Nanobody design against a bacterial transglycosylase SLT domain-containing protein

Target sequence: MKKVFFAAFFLSASMLPGVSSAFCFDQAGLYYNIPADLLRSIARVESNHNPAAVNRNKNGTMDYGLMQVNSRWARELGERWAYIHDPCYNVTVGAWILSRCFSRYGYAWEAVGCYNTGRADGARTRSYVKKVIDAMNSKDGSGRDGRP

Starting nanobody, numbered sequentially along the chain: QVQLQESGGGLVQAGGSLRLSCAASGGTSFIIIMGWFRQAPGKEREFVAASISGSGSTYYADSVRGRFTISRDNAKNTVYLEMNSLKPEDTAVYYCAALRFPDPDELPRNDFYFWGQGTQVTVSS

Structure prediction before any mutation:
Amino acid sequence: MKKVFFAAFFLSASMLPGVSSAFCFDQAGLYYNIPADLLRSIARVESNHNPAAVNRNKNGTMDYGLMQVNSRWARELGERWAYIHDPCYNVTVGAWILSRCFSRYGYAWEAVGCYNTGRADGARTRSYVKKVIDAMNSKDGSGRDGRP
Amino acid sequence: QVQLQESGGGLVQAGGSLRLSCAASGGTSFIIIMGWFRQAPGKEREFVAASISGSGSTYYADSVRGRFTISRDNAKNTVYLEMNSLKPEDTAVYYCAALRFPDPDELPRNDFYFWGQGTQVTVSS
């Protein structure tokens, strides 16, 4: 088996439109009563919808996947942490974390900022909320290269 | 509440094949993982295979990789385990398991799996 043919084929297949439906935004949104478009906008801000995203934080923890789930959750998730790179499971965990912010601070934009900063106030929280609002108002796709 | 009904266990000779089924009912749109565990006499329950509902991704224990295949029929809310090249060491009670989305106030580690009753698989030498 030759690398050239195999690599080229897999690269093309990963660009197919049906792959994004496997990210579970609609399912997680339904379960937690969170708008699926809010979850998509958070994933845009966090990873630009890259399920392979990995980032290191200053405190030595790592952020993984579409929703940039922090490695502090590894202890809580136990053996299920093995699935954190799966795009659907990552969104599930991210939505669960956001739902805890809503439970703590109410269904408000400050609670969305809690997803990133762990608190509902402060300049960093407000900056994050502006990014998410901007992502929600920026229609990504067919409508905005001239359409809704 | 999620309920799981297994079928397809039995006695088979080494090198043979068997297909297990698990049908889910009750609240199935909130299941994120369905899979199989097994428990041999005198041993702890061990992971066999899992399928993630939305992505369709599959995961296998090393001891079964290449011999077992998990698949899903979403229309029937049913997961299957195709077991090929069976060995006496595969003899166990096979349990279907499902993981649902955690509630906001739950710790994730404790209440994620619903379990079937188990189905016996016996592989004779």

All structures and binding effects here come from computation rather than measurement.

Q: How does F101L + R109Y compare with the starting nanobody?

A: It is a far poorer predicted binder, so the start is kept. In CDR3, Phe101 lies against the target's Gln27, Ala28, Tyr31, Tyr32 and Thr92. The smaller leucine no longer reaches the first two. Position 109 only grazes the target as either arginine or tyrosine, but its share of the loss cannot be separated.

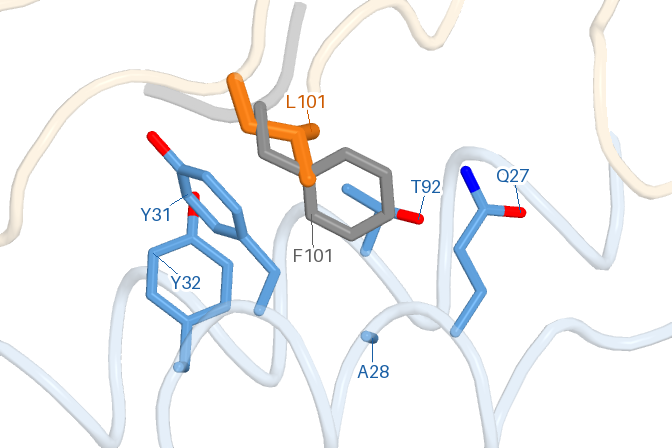
F101L beside target Gln27, Ala28, Tyr31, Tyr32 and Thr92, with the old side chain gray, the new one orange and the target blue. These views use one predicted model apiece and draw its polar contacts as dashes; the text goes by what most predictions agree on, which may be fewer bonds.

Q: What does F101E + P102I do to the starting nanobody?

A: The modelled interface improves, and both substitutions are carried forward. Ile102 keeps proline's backbone hydrogen bond to target Tyr32 and its contact with Trp96, and also reaches Arg80. Glu101 touches only Tyr31, while the binder's Phe30 picks up Gln27 and Thr92. Isoleucine's branched hydrocarbon may offset the lost ring, though neither change is tested alone.

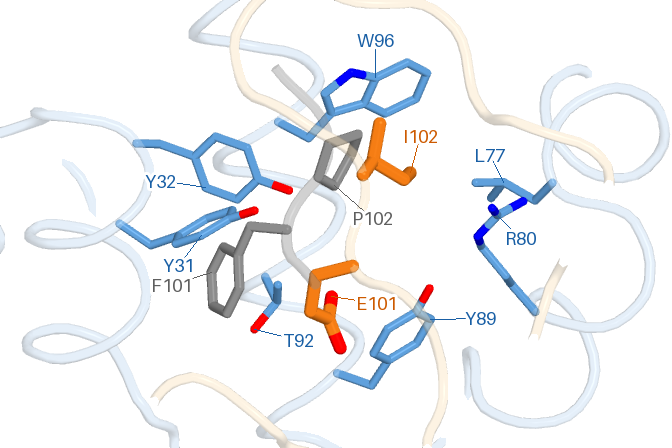
F101E + P102I near target Tyr31, Tyr32, Arg80 and Trp96.

Q: What happens with E101F + D111G?

A: This design scores below the best design so far and is dropped. Phe101 regains its broad contact, and Gly111 forms a backbone hydrogen bond to target Arg80 where aspartate had no steady partner. However, the binder's Phe30 loses Gln27 and Thr92, and its Ile32 also leaves Thr92. Glycine may loosen CDR3, a cost these contacts would not show.

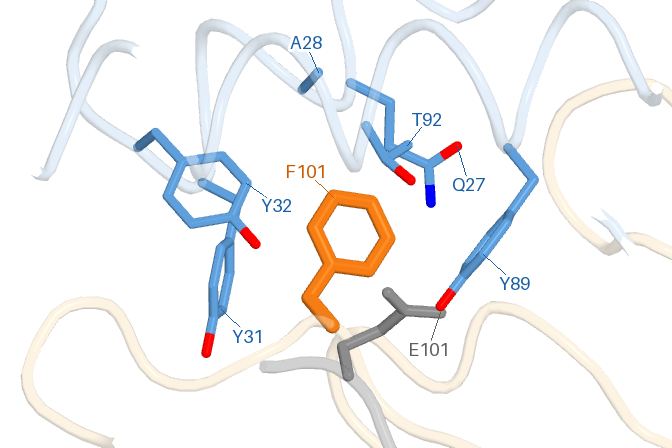
E101F among target Gln27, Ala28, Tyr31, Tyr32 and Thr92.

Q: How does I32L + L99Y fare?

A: It is expected to hurt and is not kept. In CDR1, leucine at 32 stays against target Thr92 but trades Cys88 for Tyr89. In CDR3, Tyr99 retains leucine's contacts with target Arg80 and Tyr89 and adds a hydrogen bond to the latter. The contacts do not explain the decline.

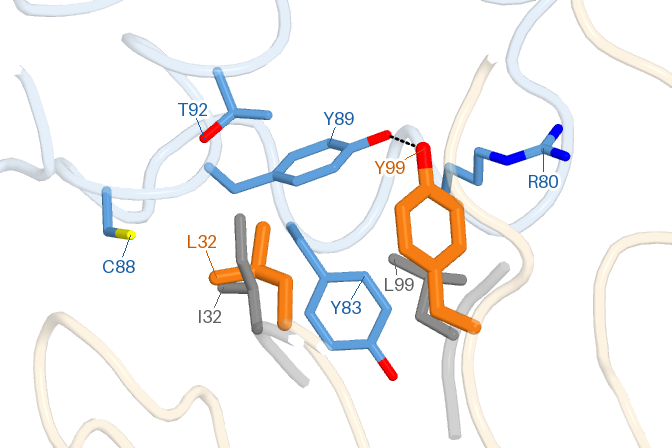
L99Y + I32L near target Arg80, Cys88, Tyr89 and Thr92.

Q: What is predicted for I32T + P108N?

A: The design scores far below the best design so far and is discarded. No reliable placement on the target emerges. The binder's Ile32 had rested against Cys88 and Thr92, and its Pro108 against Glu76 and Trp96. Both replacements are polar, so lost hydrophobic contact is a plausible cause.

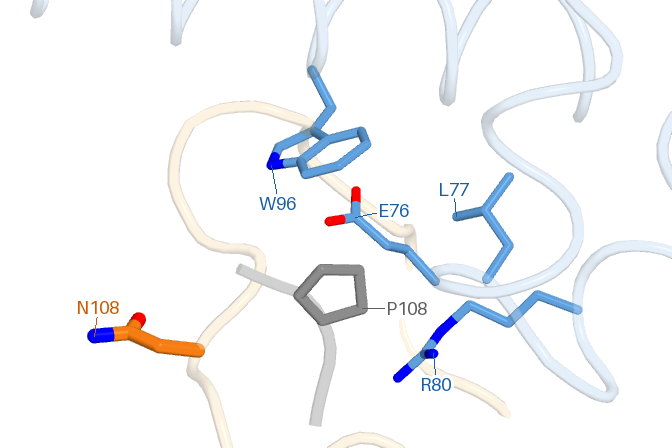
P108N, laid onto the earlier design's pose, near target Glu76, Leu77, Arg80 and Trp96.

Q: What follows from F112Y + Y113D, late in CDR3?

A: This is a better predicted binder and becomes the best design so far. Phe112 lay along target Gly78, Glu79 and Arg80, whereas tyrosine sits against Glu79 and Tyr83 and hydrogen-bonds to Tyr83. Tyr113 only brushed the target, but the negatively charged Asp113 forms a salt bridge with Arg80. Either new interaction could contribute.

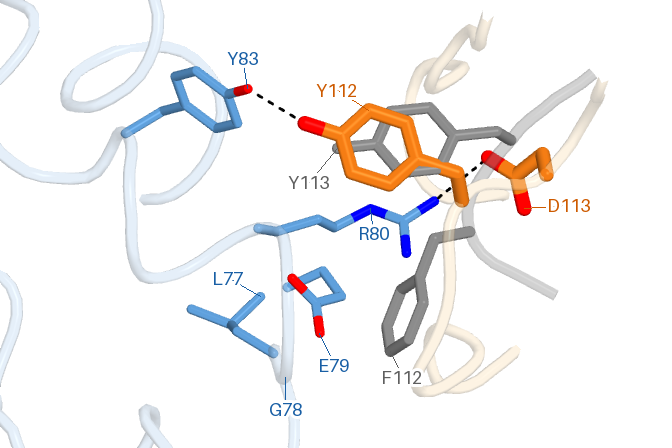
F112Y + Y113D beside target Glu79, Arg80 and Tyr83.

Q: How does the interface respond to E106K + D113A?

A: The modelled interface deteriorates sharply, so neither substitution stays. Alanine cannot form the salt bridge with target Arg80, and Lys106 has no steady contact where glutamate skimmed the target's Trp96 and Arg100. The nanobody shifts, and its Tyr59 loses hold of Asp86. Removing negative charge near these arginines probably matters.

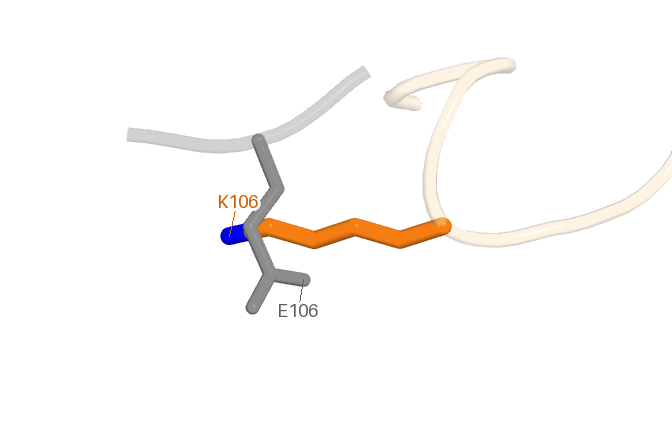
E106K, with the old binder laid onto the new pose and no target residue close enough to draw.

Q: What is the effect of I52E + Y112F?

A: It is expected to hurt greatly and is set aside. The prediction gives no trustworthy binding arrangement. Ile52 in CDR2 and Tyr112 both touched target Tyr83. Phenylalanine gives up a hydrogen bond, while glutamate puts a charge at a hydrophobic contact and may be repelled by the target's nearby Asp86.

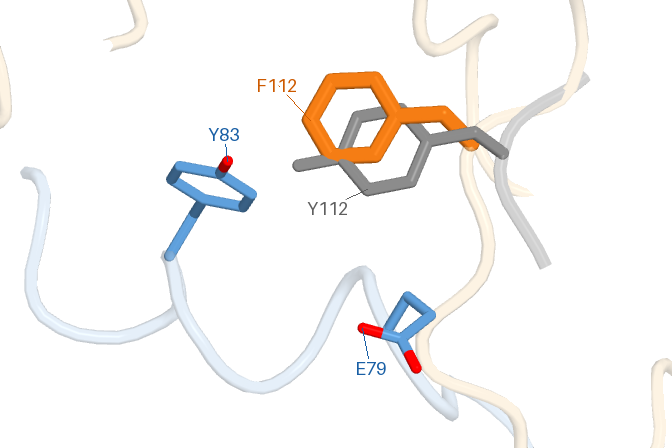
Y112F, laid onto the earlier design's pose, beside target Glu79 and Tyr83.

Q: Where does R100G + L107Q stand?

A: It scores far below the best design so far, which is retained. The binder's Arg100 hydrogen-bonded to target Tyr31 and, through its backbone, to Arg80; glycine keeps neither bond. Leu107 leaned on Trp96, but polar glutamine merely grazes Glu76. The binder's Pro108 also leaves Leu77 and Arg80, suggesting a wider disturbance of the loop.

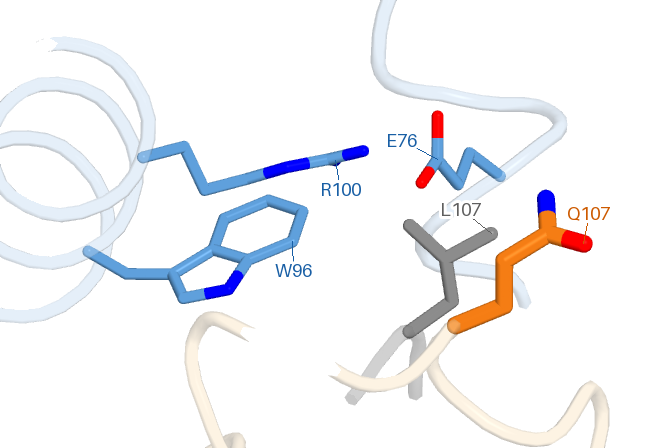
L107Q near target Glu76, Trp96 and Arg100.

Q: What does E101F + R109P bring?

A: The modelled interface improves, and both substitutions are carried forward. Phe101 extends glutamate's contact with target Tyr31 to Gln27, Tyr32 and Thr92. Pro109 preserves arginine's backbone hydrogen bond to Arg80, and the binder's Asn110 and Asp111 gain backbone bonds to Glu79 and Arg80, respectively. Proline may stiffen this stretch helpfully. E101F scored lower alongside D111G, so its partner seems to matter.

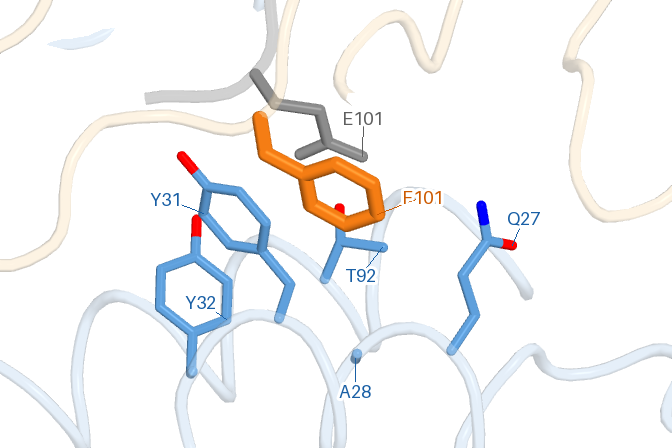
E101F beside target Gln27, Tyr31, Tyr32 and Thr92.

Q: How does L99V + Y112F compare?

A: It scores about level with the best design so far and is not adopted. The shorter Val99 keeps target Arg80 but loses Tyr83. Phe112 still rests against Glu79 and Tyr83, without the hydrogen bond. The hydroxyl therefore looks dispensable here, which suggests that I52E drove the earlier loss with Y112F.

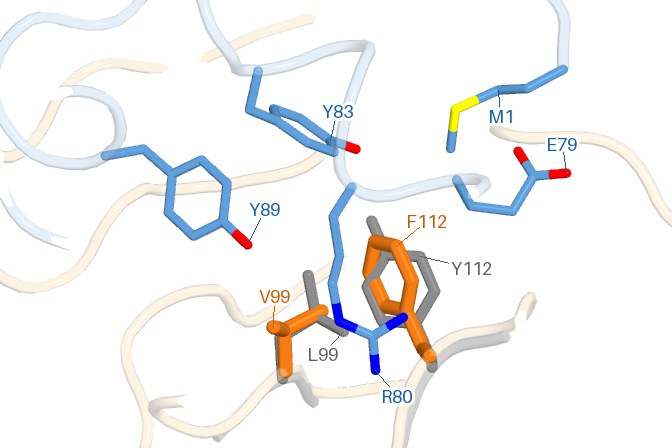
Y112F + L99V near target Glu79, Arg80 and Tyr83.

Q: What comes of A50L + L107T?

A: This is a poorer predicted binder and is dropped. Position 50 in CDR2 touches target Tyr83 as either alanine or leucine. Thr107 loses leucine's contacts with Glu76 and Trp96, and the binder's Asn110 and Tyr112 let go of Glu79. As with glutamine, a polar residue at 107 seems a weak partner for tryptophan.

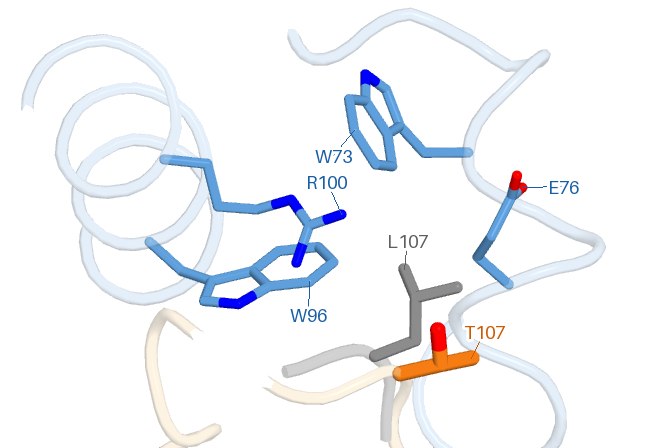
L107T near target Glu76 and Trp96.

Q: What does G54P + F101Y do?

A: It is expected to make little difference, and the best design so far stands. In CDR2, proline settles against target Cys24, Gln27 and Cys88, which glycine only skimmed. Tyr101 keeps Tyr31 and Thr92 but loses Gln27 and Tyr32. The gain and loss may cancel.

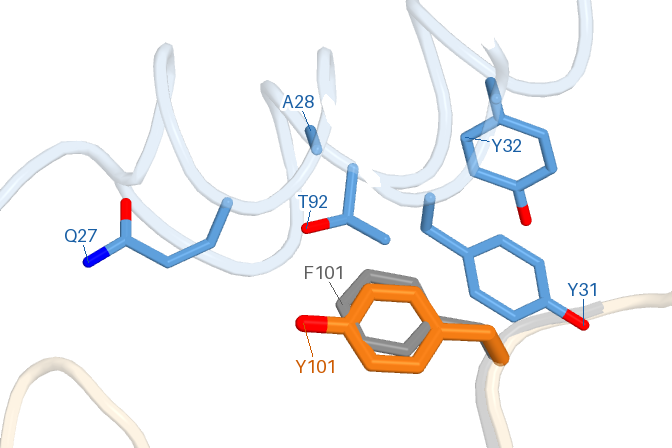
F101Y among target Gln27, Tyr31, Tyr32 and Thr92.

Q: How is L99Y + F101V predicted to perform?

A: The modelled interface deteriorates markedly, and the pair is discarded. Tyr99 touches target Arg80 and Tyr83 just as leucine did, while Val101 loses Gln27 and Thr92. Hydrogen bonds from the binder's Arg100, Asn110 and Asp111 disappear. Both designs with Tyr99 score lower, so its bulk may unsettle the loop, although valine's shorter reach could also contribute.

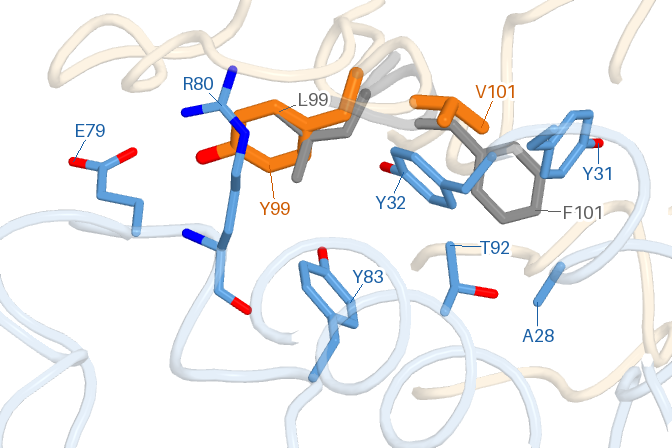
F101V + L99Y near target Tyr31, Tyr32, Arg80, Tyr83 and Thr92.

Q: What results from P108I + D113Y?

A: The design is a much poorer predicted binder and is not kept. Pro108 nestled against target Leu77, Arg80 and Trp96, whereas isoleucine reaches only Glu76. Tyr113 touches Glu79 but gives up the salt bridge with Arg80. The binder's Leu107 also leaves Trp96. Since isoleucine is hydrophobic too, proline's shape may be what counts at 108.

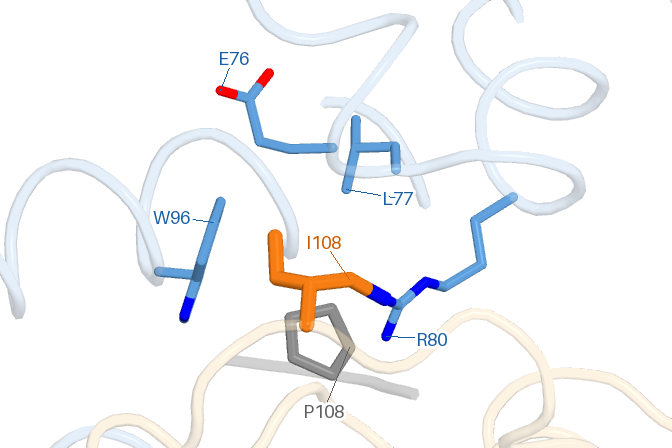
P108I near target Glu76, Leu77, Arg80 and Trp96.

Q: What is the outcome of S55E + T58I in CDR2?

A: It is expected to hurt considerably and is left out. Ser55 lightly touched several target residues, including Asp86, while glutamate lies against Ala22. Position 58 has no steady contact either way, and the binder's Arg100 loses its hydrogen bond to Tyr31. Repulsion between Glu55 and Asp86 is possible, but the contacts do not settle the cause.

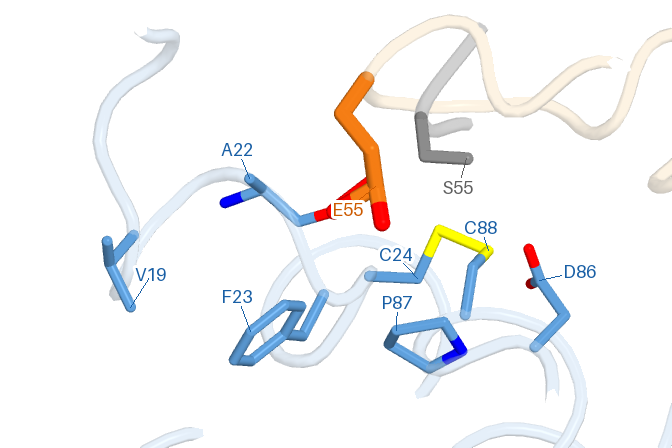
S55E near target Ala22, Cys24, Asp86 and Cys88.

The best design overall is the one reached with E101F + R109P. It differs from the start by P102I + R109P + F112Y + Y113D and is a far better predicted binder, with a confidently modelled interface.

Final sequence: QVQLQESGGGLVQAGGSLRLSCAASGGTSFIIIMGWFRQAPGKEREFVAASISGSGSTYYADSVRGRFTISRDNAKNTVYLEMNSLKPEDTAVYYCAALRFIDPDELPPNDYDFWGQGTQVTVSS

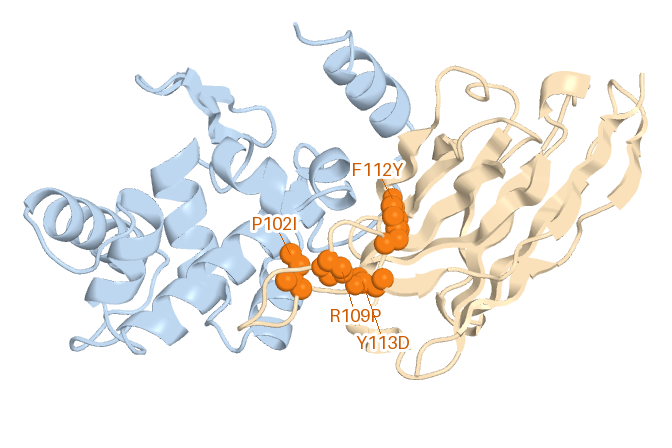
The whole final complex, with the target pale blue, the binder pale orange and side chains that differ from the start as orange spheres.

The predictions favor a binder that covers the target's helical surface mainly with CDR3, although every substitution was judged in a pair. Around target Trp96 and Arg80, they favor hydrophobic Ile102 and Leu107, with prolines at 108 and 109. Arg80 also pairs with a negative charge at 113. Position 112 suits an aromatic ring beside target Glu79 and Tyr83, and 99 suits leucine or valine. By target Tyr31, they favor the binder's Arg100 and an aromatic ring at 101, though glutamate was tolerated there alongside P102I.

In the other loops, the favored design keeps isoleucines at 32, 33 and 52 against the patch formed by target Tyr83, Cys88 and Tyr89, while its Ser57 and Tyr59 hydrogen-bond to Asp86. The predictions argue against glutamate at 52 or 55, polar residues at 32 or 107, tyrosine at 99, glycine at 100 or 111, and replacing Pro108 or Asp113.